# A Helical Minibinder for a Walnut SH3-like Domain

The target is a Tf2-1-like SH3-like domain-containing protein from Juglans, the walnut genus; the sequence used here may be just one domain of it. The site combines short strands with neighbouring loops, and its surface mixes aromatic rings and prolines with polar and acidic side chains.

Target sequence: MTAAQSRQKSYSDTRRRDLLFEGGDWVYLKVSPMKGVKRFGKKGKLSPRYVGPFQILEKVGPVAYRIALPEYFGEIHDVFHVSSLKKSFGQQEPRFVDPGSIQLRPDLTYEVVPTQILDRKEQQLRSKSIPLVMVSWGDPLAQDFSWEREVDMRKFYPYLFG

Starting binder, 79 residues: DSEKAKKKFKKRLLELAEEIKKEYPASLWAATIFMARAERMLEENSDKFSEEQMDELQSFIKDLANKVYDKMKELKKKQ

Modelled complex:
């Protein structure tokens, strides 16, 4: 028994703690629903969702892994940073995996569009009243609702107003 | 008895894998669907198993999902 062997084993264990996954593990991929593509500013306004699970094929860098993606994800690079991955058998909400339910972009975002107007109200400001509508967003991974300015919804989504 | 429940649960998992391979022939999605459903089944029955049994069942599920993936990959190459 030598100090070098003991130090080397300790160093190896430290590096394994930085290694989050192994081949044959299963992970979920973090994806971001985006409201009304470019007009609503910064992406990721809605809570992130998880899709999968998918098999880890190999580690390709200190914090990057190759994932077995089904064939219809073919345009997306199959290497992801650990921050986009979450281990199976964790405390995560169920995820539906429907081939073709979303159009996932290489930056792991997908567009959601409004499907229905649910309610109306007036938001009182200092000198005027601004009409708002409660919008149902057609997110196949989770239903979402938000109050939006009626003028914007009429401009970008006129089909909602019959 | 928890060991009897474990054996019965493994049998249900094997049956699920066969059903999914039949429903999604030659599709890599079969393994994903199996894994998602098996994970939910284990979570819903977790109160029946010890921590050691849960670890064993998780490994069994991963191994079976990997076998489903390999089988579907093989069948897809024949298309």
């Amino acid at each position: 028994m030598t100090a070098a062997q003991s130090r080397q084993k300790s160093y190896s264990d430290t590096r394994r703690r930085d290694l989050l996954f192994e081949g044959g593990d299963w992970v979920y991929l973090k994806v971001s629903p985006m409201k009304g593509v470019k007009r609503f500013g910064k992406k990721g306004k809605l809570s992130p969702r998880y899709v999968g699970p998918f098999q880890i094929l190999e580690k390709v860098g200190p914090v990057a892994y190759r994932i077995a993606l089904p064939e219809y994800f073919g345009e997306i690079h199959d290497v992801f940073h650990v921050s986009s991955l979450k281990k199976s058998f964790g405390q995560q909400e169920p995820r539906f995996v429907d081939p073709g339910s979303i159009q996932l972009r290489p930056d792991l975002t997908y567009e959601v569009v409004p499907t229905q107007i649910l309610d109306r109200k007036e938001q009182q400001l200092r000198s005027k009243s601004i009409p708002l509508v409660m919008v149902s967003w057609g997110d196949p991974l989770a239903q979402d609702f938000s109050w939006e300015r009626e003028v914007d919804m009429r401009k970008f989504y006129p089909y909602l107003f019959g | 008895d928890s060991e009897k429940a474990k054996k019965k649960f493994k049998k249900r998992l094997l049956e699920l894998a066969e059903e999914i391979k039949k429903e999604y022939p030659a599709s890599l999605w079969a393994a994903t669907i199996f894994m998602a459903r098996a994970e939910r089944m284990l979570e819903e029955n977790s109160d029946k198993f010890s921590e050691e049994q849960m670890d064993e069942l998780q490994s069994f599920i991963k191994d079976l999902a990997n076998k489903v993936y390999d089988k579907m990959k093989e069948l897809k190459k024949k298309q």

Every structure and binding effect described here is a computed prediction, and none has been measured. Each mutant carries one or two swaps and is compared with the parent, the best design up to that point.

At the start, the binder's helix 2 runs from W29, near the target's P70, to L42, near the target's F89. Its helix 3 lies across the target's F89 and W26 and reaches toward E71.

## Helix 2 and the target's aromatic surface

The first mutant combines L28F with E39D, and it is predicted to bind far more weakly. In the parent, binder L28 only grazes the target's E71, while binder E39 lies against Y28, S88 and F89, hydrogen bonding to Y28 and the F89 backbone. The mutant has no reliable placement. Aspartate keeps the charge but is one carbon shorter and may not reach, although the new phenylalanine could share the blame.

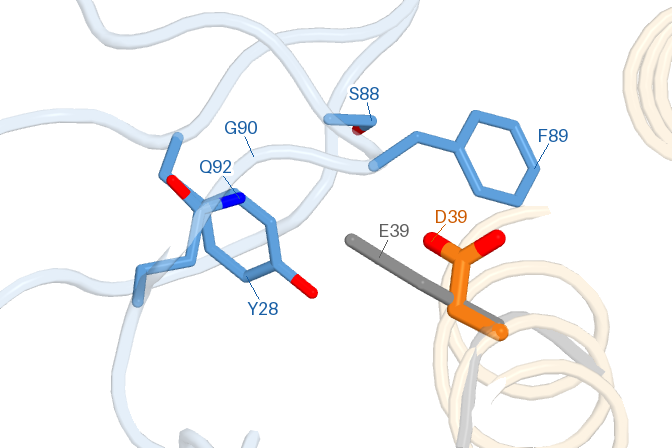
E39D laid onto the parent's pose near target Y28, S88 and F89, with the old side chain gray, the new one orange and target residues blue. Only one of the repeated predictions is pictured each time, with dashes for its possible hydrogen bonds; the description keeps to bonds found in a majority of the models.

A36F alone makes binding much less likely, by the model. The alanine, midway along helix 2, just brushes the target's P53, and with phenylalanine there the binder finds no dependable position. A ring can cover more surface than a methyl group, but this parent apparently cannot accommodate one.

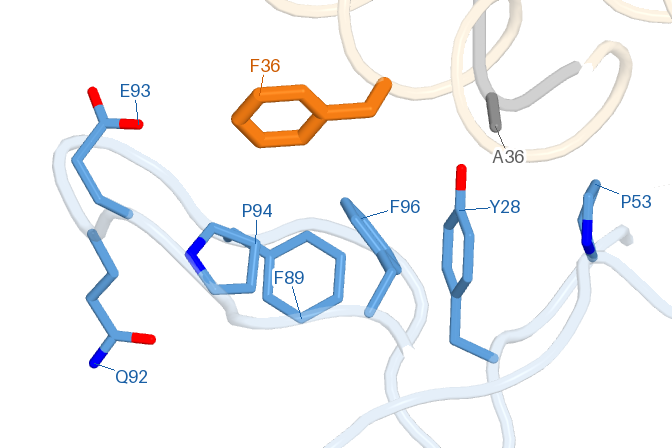
A36F near target Y28, P53 and F96.

Pairing W29L with K62L is expected to hurt badly. Binder W29 nestles among the target's F54, P70, Y72, F73 and P99. On helix 3, K62 forms a salt bridge with target D25 and rests against W26 and F89. Leucine offers neither the broad ring nor the charge, and either loss could explain why the complex becomes uncertain.

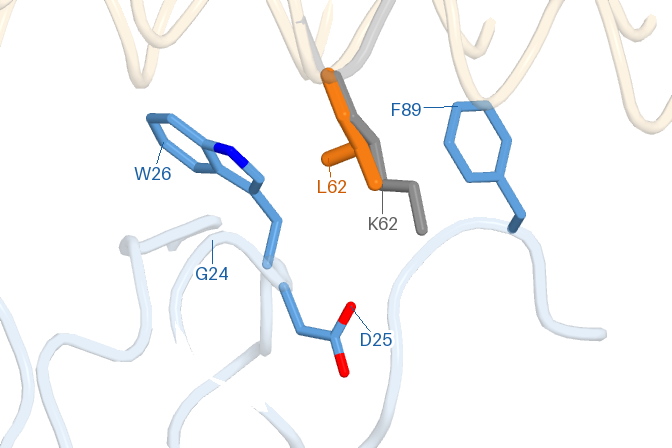
K62L laid onto the parent's pose near target D25, W26 and F89.

With T32L and A36V, predicted binding is far weaker. Both helix 2 positions face the target's P53, and T32 hydrogen bonds to its backbone. The swaps remove that hydroxyl and add bulk on successive turns. Crowding over the proline may be why no clear binding mode emerges.

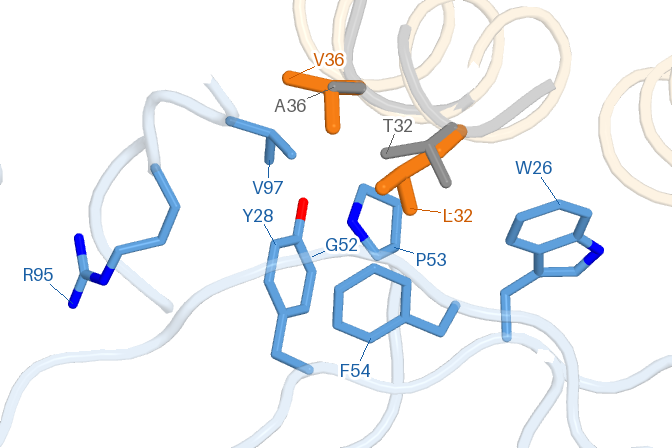
T32L and A36V laid onto the parent's pose near target G52, P53 and F54.

The mutant with E39S and K62G is much less likely to bind, by the model, which cannot place it reliably. Serine is probably too short for the glutamate's bonds to target Y28 and F89. Glycine gives up the salt bridge to target D25 and the cover over W26, and may also loosen helix 3.

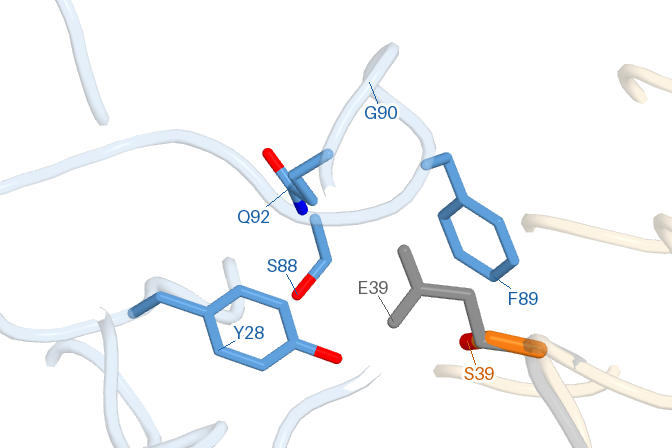
E39S laid onto the parent's pose near target Y28, S88 and F89.

E39S together with R40K is also expected to hurt greatly, and the docking is again uncertain. Binder R40 has no lasting target contact in this parent, and lysine preserves its charge. Suspicion therefore falls mainly on losing E39 and its hydrogen bonds, though that swap is not tested alone.

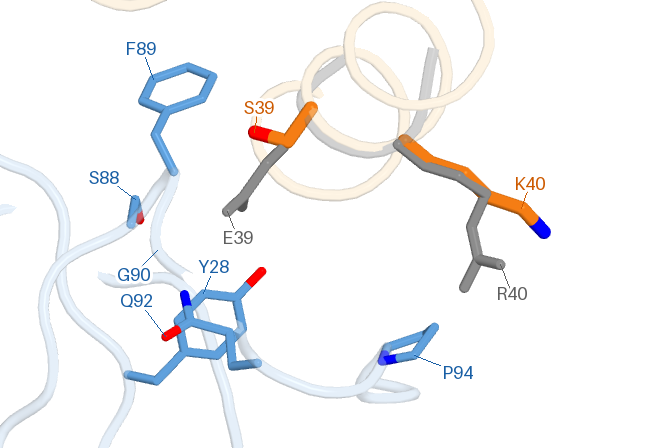
E39S and R40K laid onto the parent's pose near target Y28, F89 and Q92.

## The W26 edge and the proline-rich loops

The single swap N66S is predicted to weaken binding sharply. From helix 3, the asparagine's amide hydrogen bonds to the target's W26 and Q55. The shorter serine probably cannot bridge them, and the mutant has no settled position, suggesting that this parent depends on those bonds.

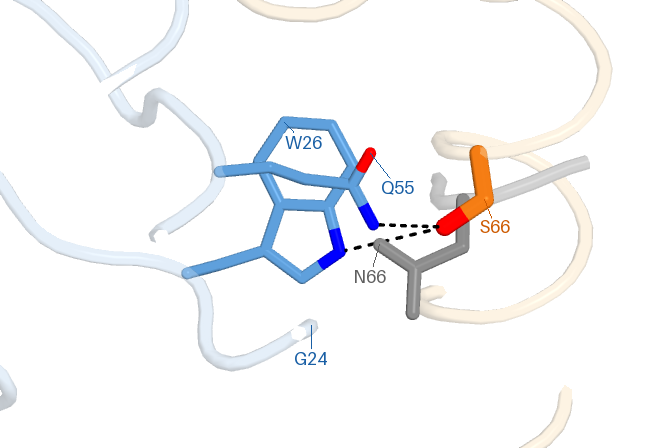
N66S near target G24, W26 and Q55.

Combining W29V with R40E leaves the binder far less likely to bind, by the model, and its placement unclear. Valine can fill little of the tryptophan's space among the target's P70, Y72 and F73, and it is poorly suited to helices. The charge reversal removes no steady contact, but puts another acid beside binder E39.

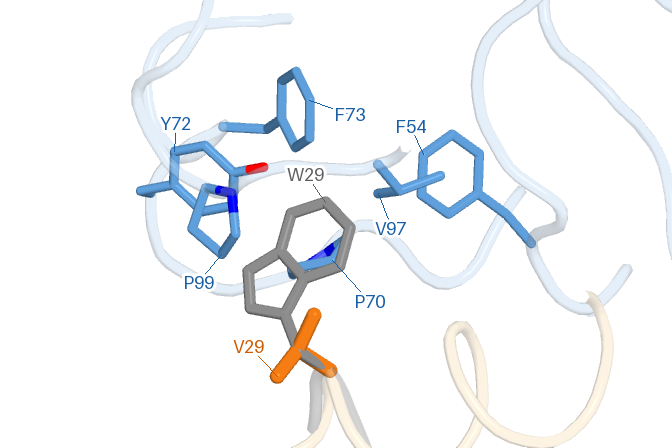
W29V laid onto the parent's pose near target P70, Y72 and F73.

W29K with A36F is predicted to bind more tightly, and this mutant becomes the parent. The binder shifts. K29 keeps contact with target Y72, while F36 spreads over P53, V97, D98 and P99. Binder L28 now meets target A68 and P70, and T32 meets F54. In exchange, helix 3 loses the N66 bond to target W26, the Y69 contact with A68 and the K76 salt bridge to E71.

Since A36F alone is unfavorable, its effect depends on position 29. Perhaps exchanging the rigid tryptophan for flexible lysine lets the helix move and seat the new ring.

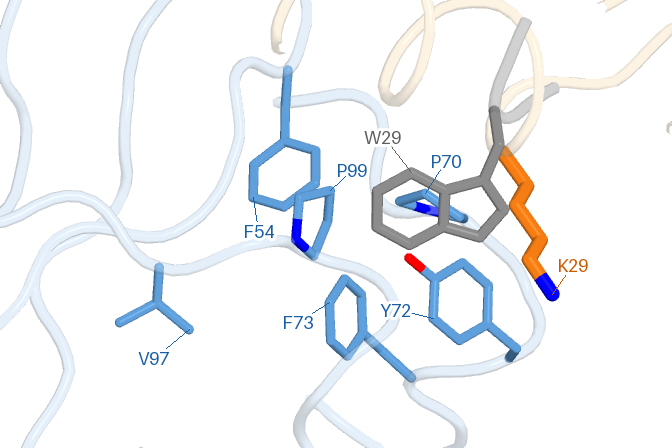
W29K near target P70, Y72 and P99.

On this new parent, A31V plus N66Y is expected to hurt severely. Binder A31 only skims the target's W26, and N66 now has just a light contact with Q55. Both swaps add bulk along this edge, and the complex is no longer well defined. A light contact need not mean there is spare room.

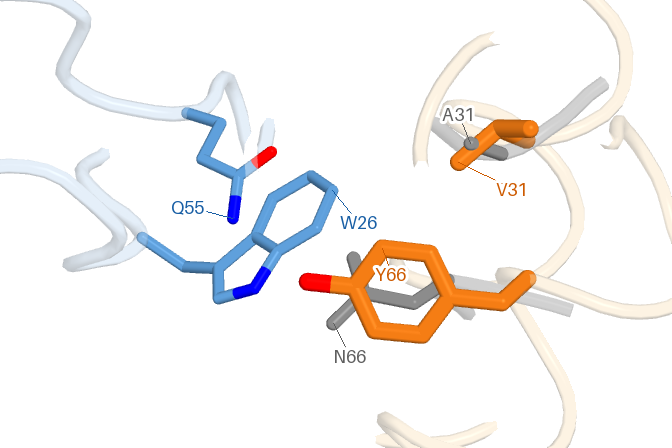
A31V and N66Y near target W26 and Q55.

## Helix 2 over P53 and Y28

Predicted binding weakens with M35F and R40I. The helix 2 phenylalanine keeps methionine's contacts with target W26, P53 and F89 and adds S88. However, R40 in this parent hydrogen bonds to target Y28 and leans on F96, and isoleucine does neither. Binder E39 also loses a bond to target S88. These losses seem to outweigh new contacts with target Q92, A68 and L57.

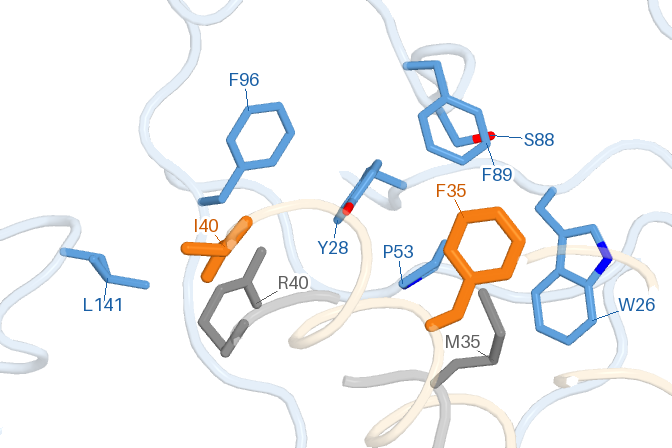
M35F and R40I near target W26, Y28, P53 and F89.

The mutant carrying T32G and Q58K is more likely to bind, by the model, and both swaps are carried forward. Glycine surrenders threonine's bond to the target's P53 backbone and its close fit against G52, P53, F54 and P99. On helix 3, K58 rests against target F89 as the glutamine did.

Elsewhere, binder A31 settles onto target W26, and both S27 and the L28 backbone hydrogen bond to target E71. Binder L28, F36 and E39 lose their links to A68, P99 and S88, respectively. Removing a side chain may let helix 2 seat better, but neither swap can be credited separately.

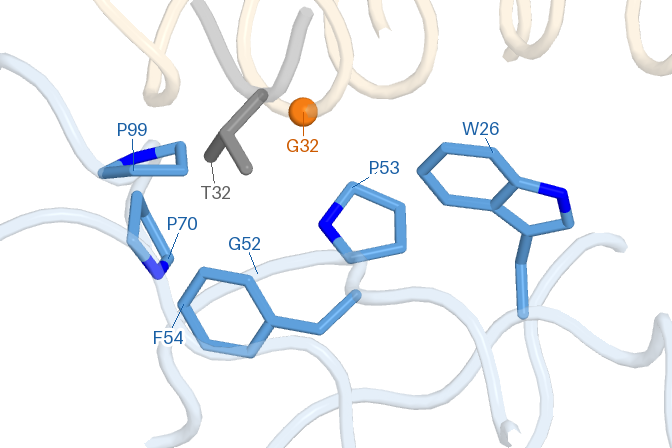
T32G near target G52, P53, F54 and P99.

G32E with L42R makes predicted binding much weaker, with no trustworthy placement. The glycine sits lightly against the target's W26, G52, P53 and P99, a largely nonpolar patch where a carboxylate would be costly to bury. Farther along helix 2, arginine brings a charge to where leucine grazes target F89. Either mismatch could be responsible.

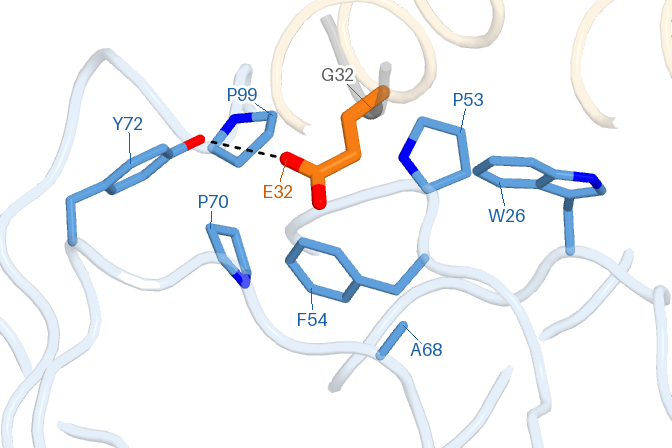
G32E near target W26, P53 and P99.

## The start of helix 2 and the target's acidic residues

S27L is expected to hurt. In the loop before helix 2, the serine hydrogen bonds to the target's E71, whereas leucine finds no steady partner. The L28 backbone bond to E71 also goes, as does the contact of binder I33 with target G100. Binder Y69 gains target Q55 and L57, apparently too little compensation. The hydroxyl seems to help position this loop.

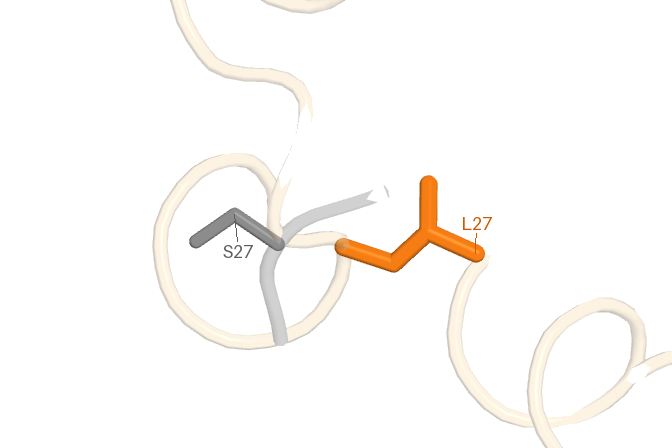
S27L with the old binder laid onto the new pose and no target residue close enough to draw.

With K29R, the binder is predicted to bind more weakly. Lysine lies against the target's Y72 and P99, while arginine forms a salt bridge with D98 instead. The binder shifts, gaining contacts with target A68 and L57 but losing the S27 and L28 bonds to E71 and the I33 contact with P99. A new salt bridge can apparently cost more than it returns.

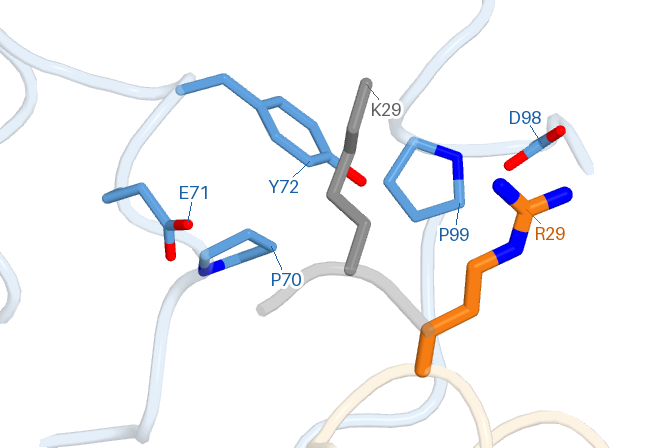
K29R near target Y72, D98 and P99.

## Helix 3 and the polar pair on helix 2

Tried on the current parent, N66S is expected to help, and it is kept. Asparagine's hydrogen bond to target Q55 gives way to serine's faint contact with W26 and Q55. Meanwhile, binder K29 gains a hydrogen bond to target Q103, and I33 leaves P99.

The same swap is strongly unfavorable in the starting design, where N66 also bonds to W26. The shifted binder may depend less on this amide, although the local contacts do not explain the gain.

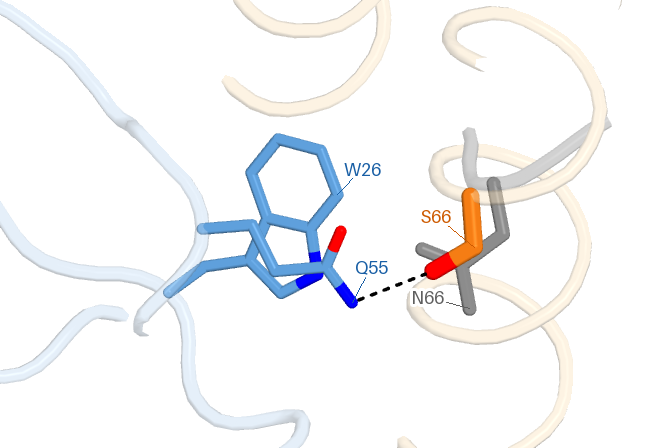
N66S near target W26 and Q55.

By the model, E39P with I61E is far less likely to bind and has no convincing docked position. Binder E39 now hydrogen bonds to target Y28, Q92 and the F89 backbone. Proline cannot supply those bonds and tends to break helices. On helix 3, glutamate replaces a nonpolar contact with target F89 with a charge.

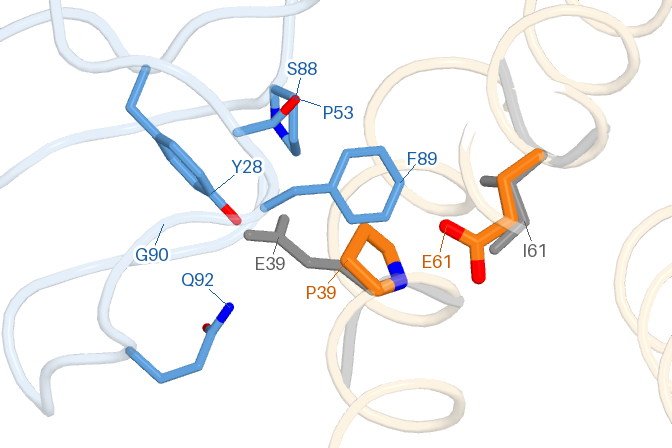
E39P and I61E laid onto the parent's pose near target Y28, F89 and Q92.

R40F combined with S66Q is predicted to weaken binding greatly. Arginine hydrogen bonds to the target's Y28 and Q92, while phenylalanine merely brushes Q92. Q66 does bond to target Q55, but binder K29 loses Q103 and Y69 loses A68. As with R40I, losing arginine's bonds is a plausible cause, though the second swap may contribute.

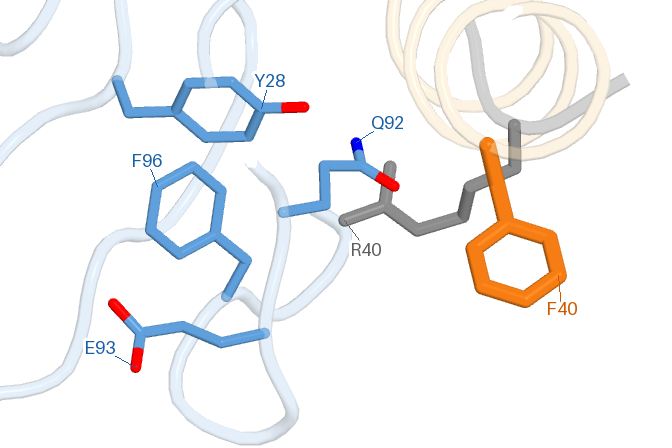
R40F near target Y28, Q92 and F96.

## The whole interface

The best design carries W29K, T32G, A36F, Q58K and N66S. It is predicted to bind far more tightly than the start, with a confidently modelled interface.

Final binder: DSEKAKKKFKKRLLELAEEIKKEYPASLKAAGIFMFRAERMLEENSDKFSEEQMDELKSFIKDLASKVYDKMKELKKKQ

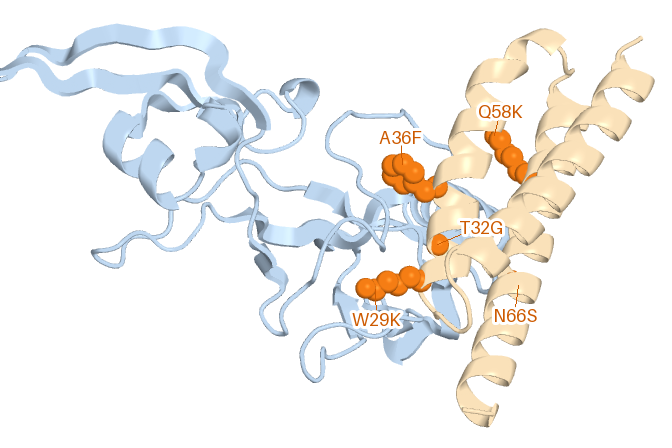
The final complex, with the target pale blue, the binder pale orange and side chains that differ from the start as orange spheres.

The predictions favor nonpolar cover for the target's rings. Binder A31, M35 and A65 cover target W26, while M35, L42, I61 and the long lysines K58 and K62 surround F89. Binder F36 lies across target Y28, P53 and F96 through D98, but is favored only alongside K29. That lysine rests against target P70, Y72 and P99 and bonds to Q103.

They also favor polar side chains with the reach to meet their partners: binder E39 and R40 for target Y28 and Q92, E39 for the F89 backbone, and K62 and K76 for D25 and E71. Serine suits binder position 27, near target E71. In the final arrangement, small residues are favored at binder positions 31, 32 and 66.

The changes to avoid, by these predictions, include shortening E39, making positions 27 or 40 nonpolar, putting arginine at 29, crowding position 32 and adding acids against the target's nonpolar patches. Many of these preferences rest on paired swaps and remain tentative, and positions 36 and 66 show that a side chain's predicted value depends on the rest of the binder.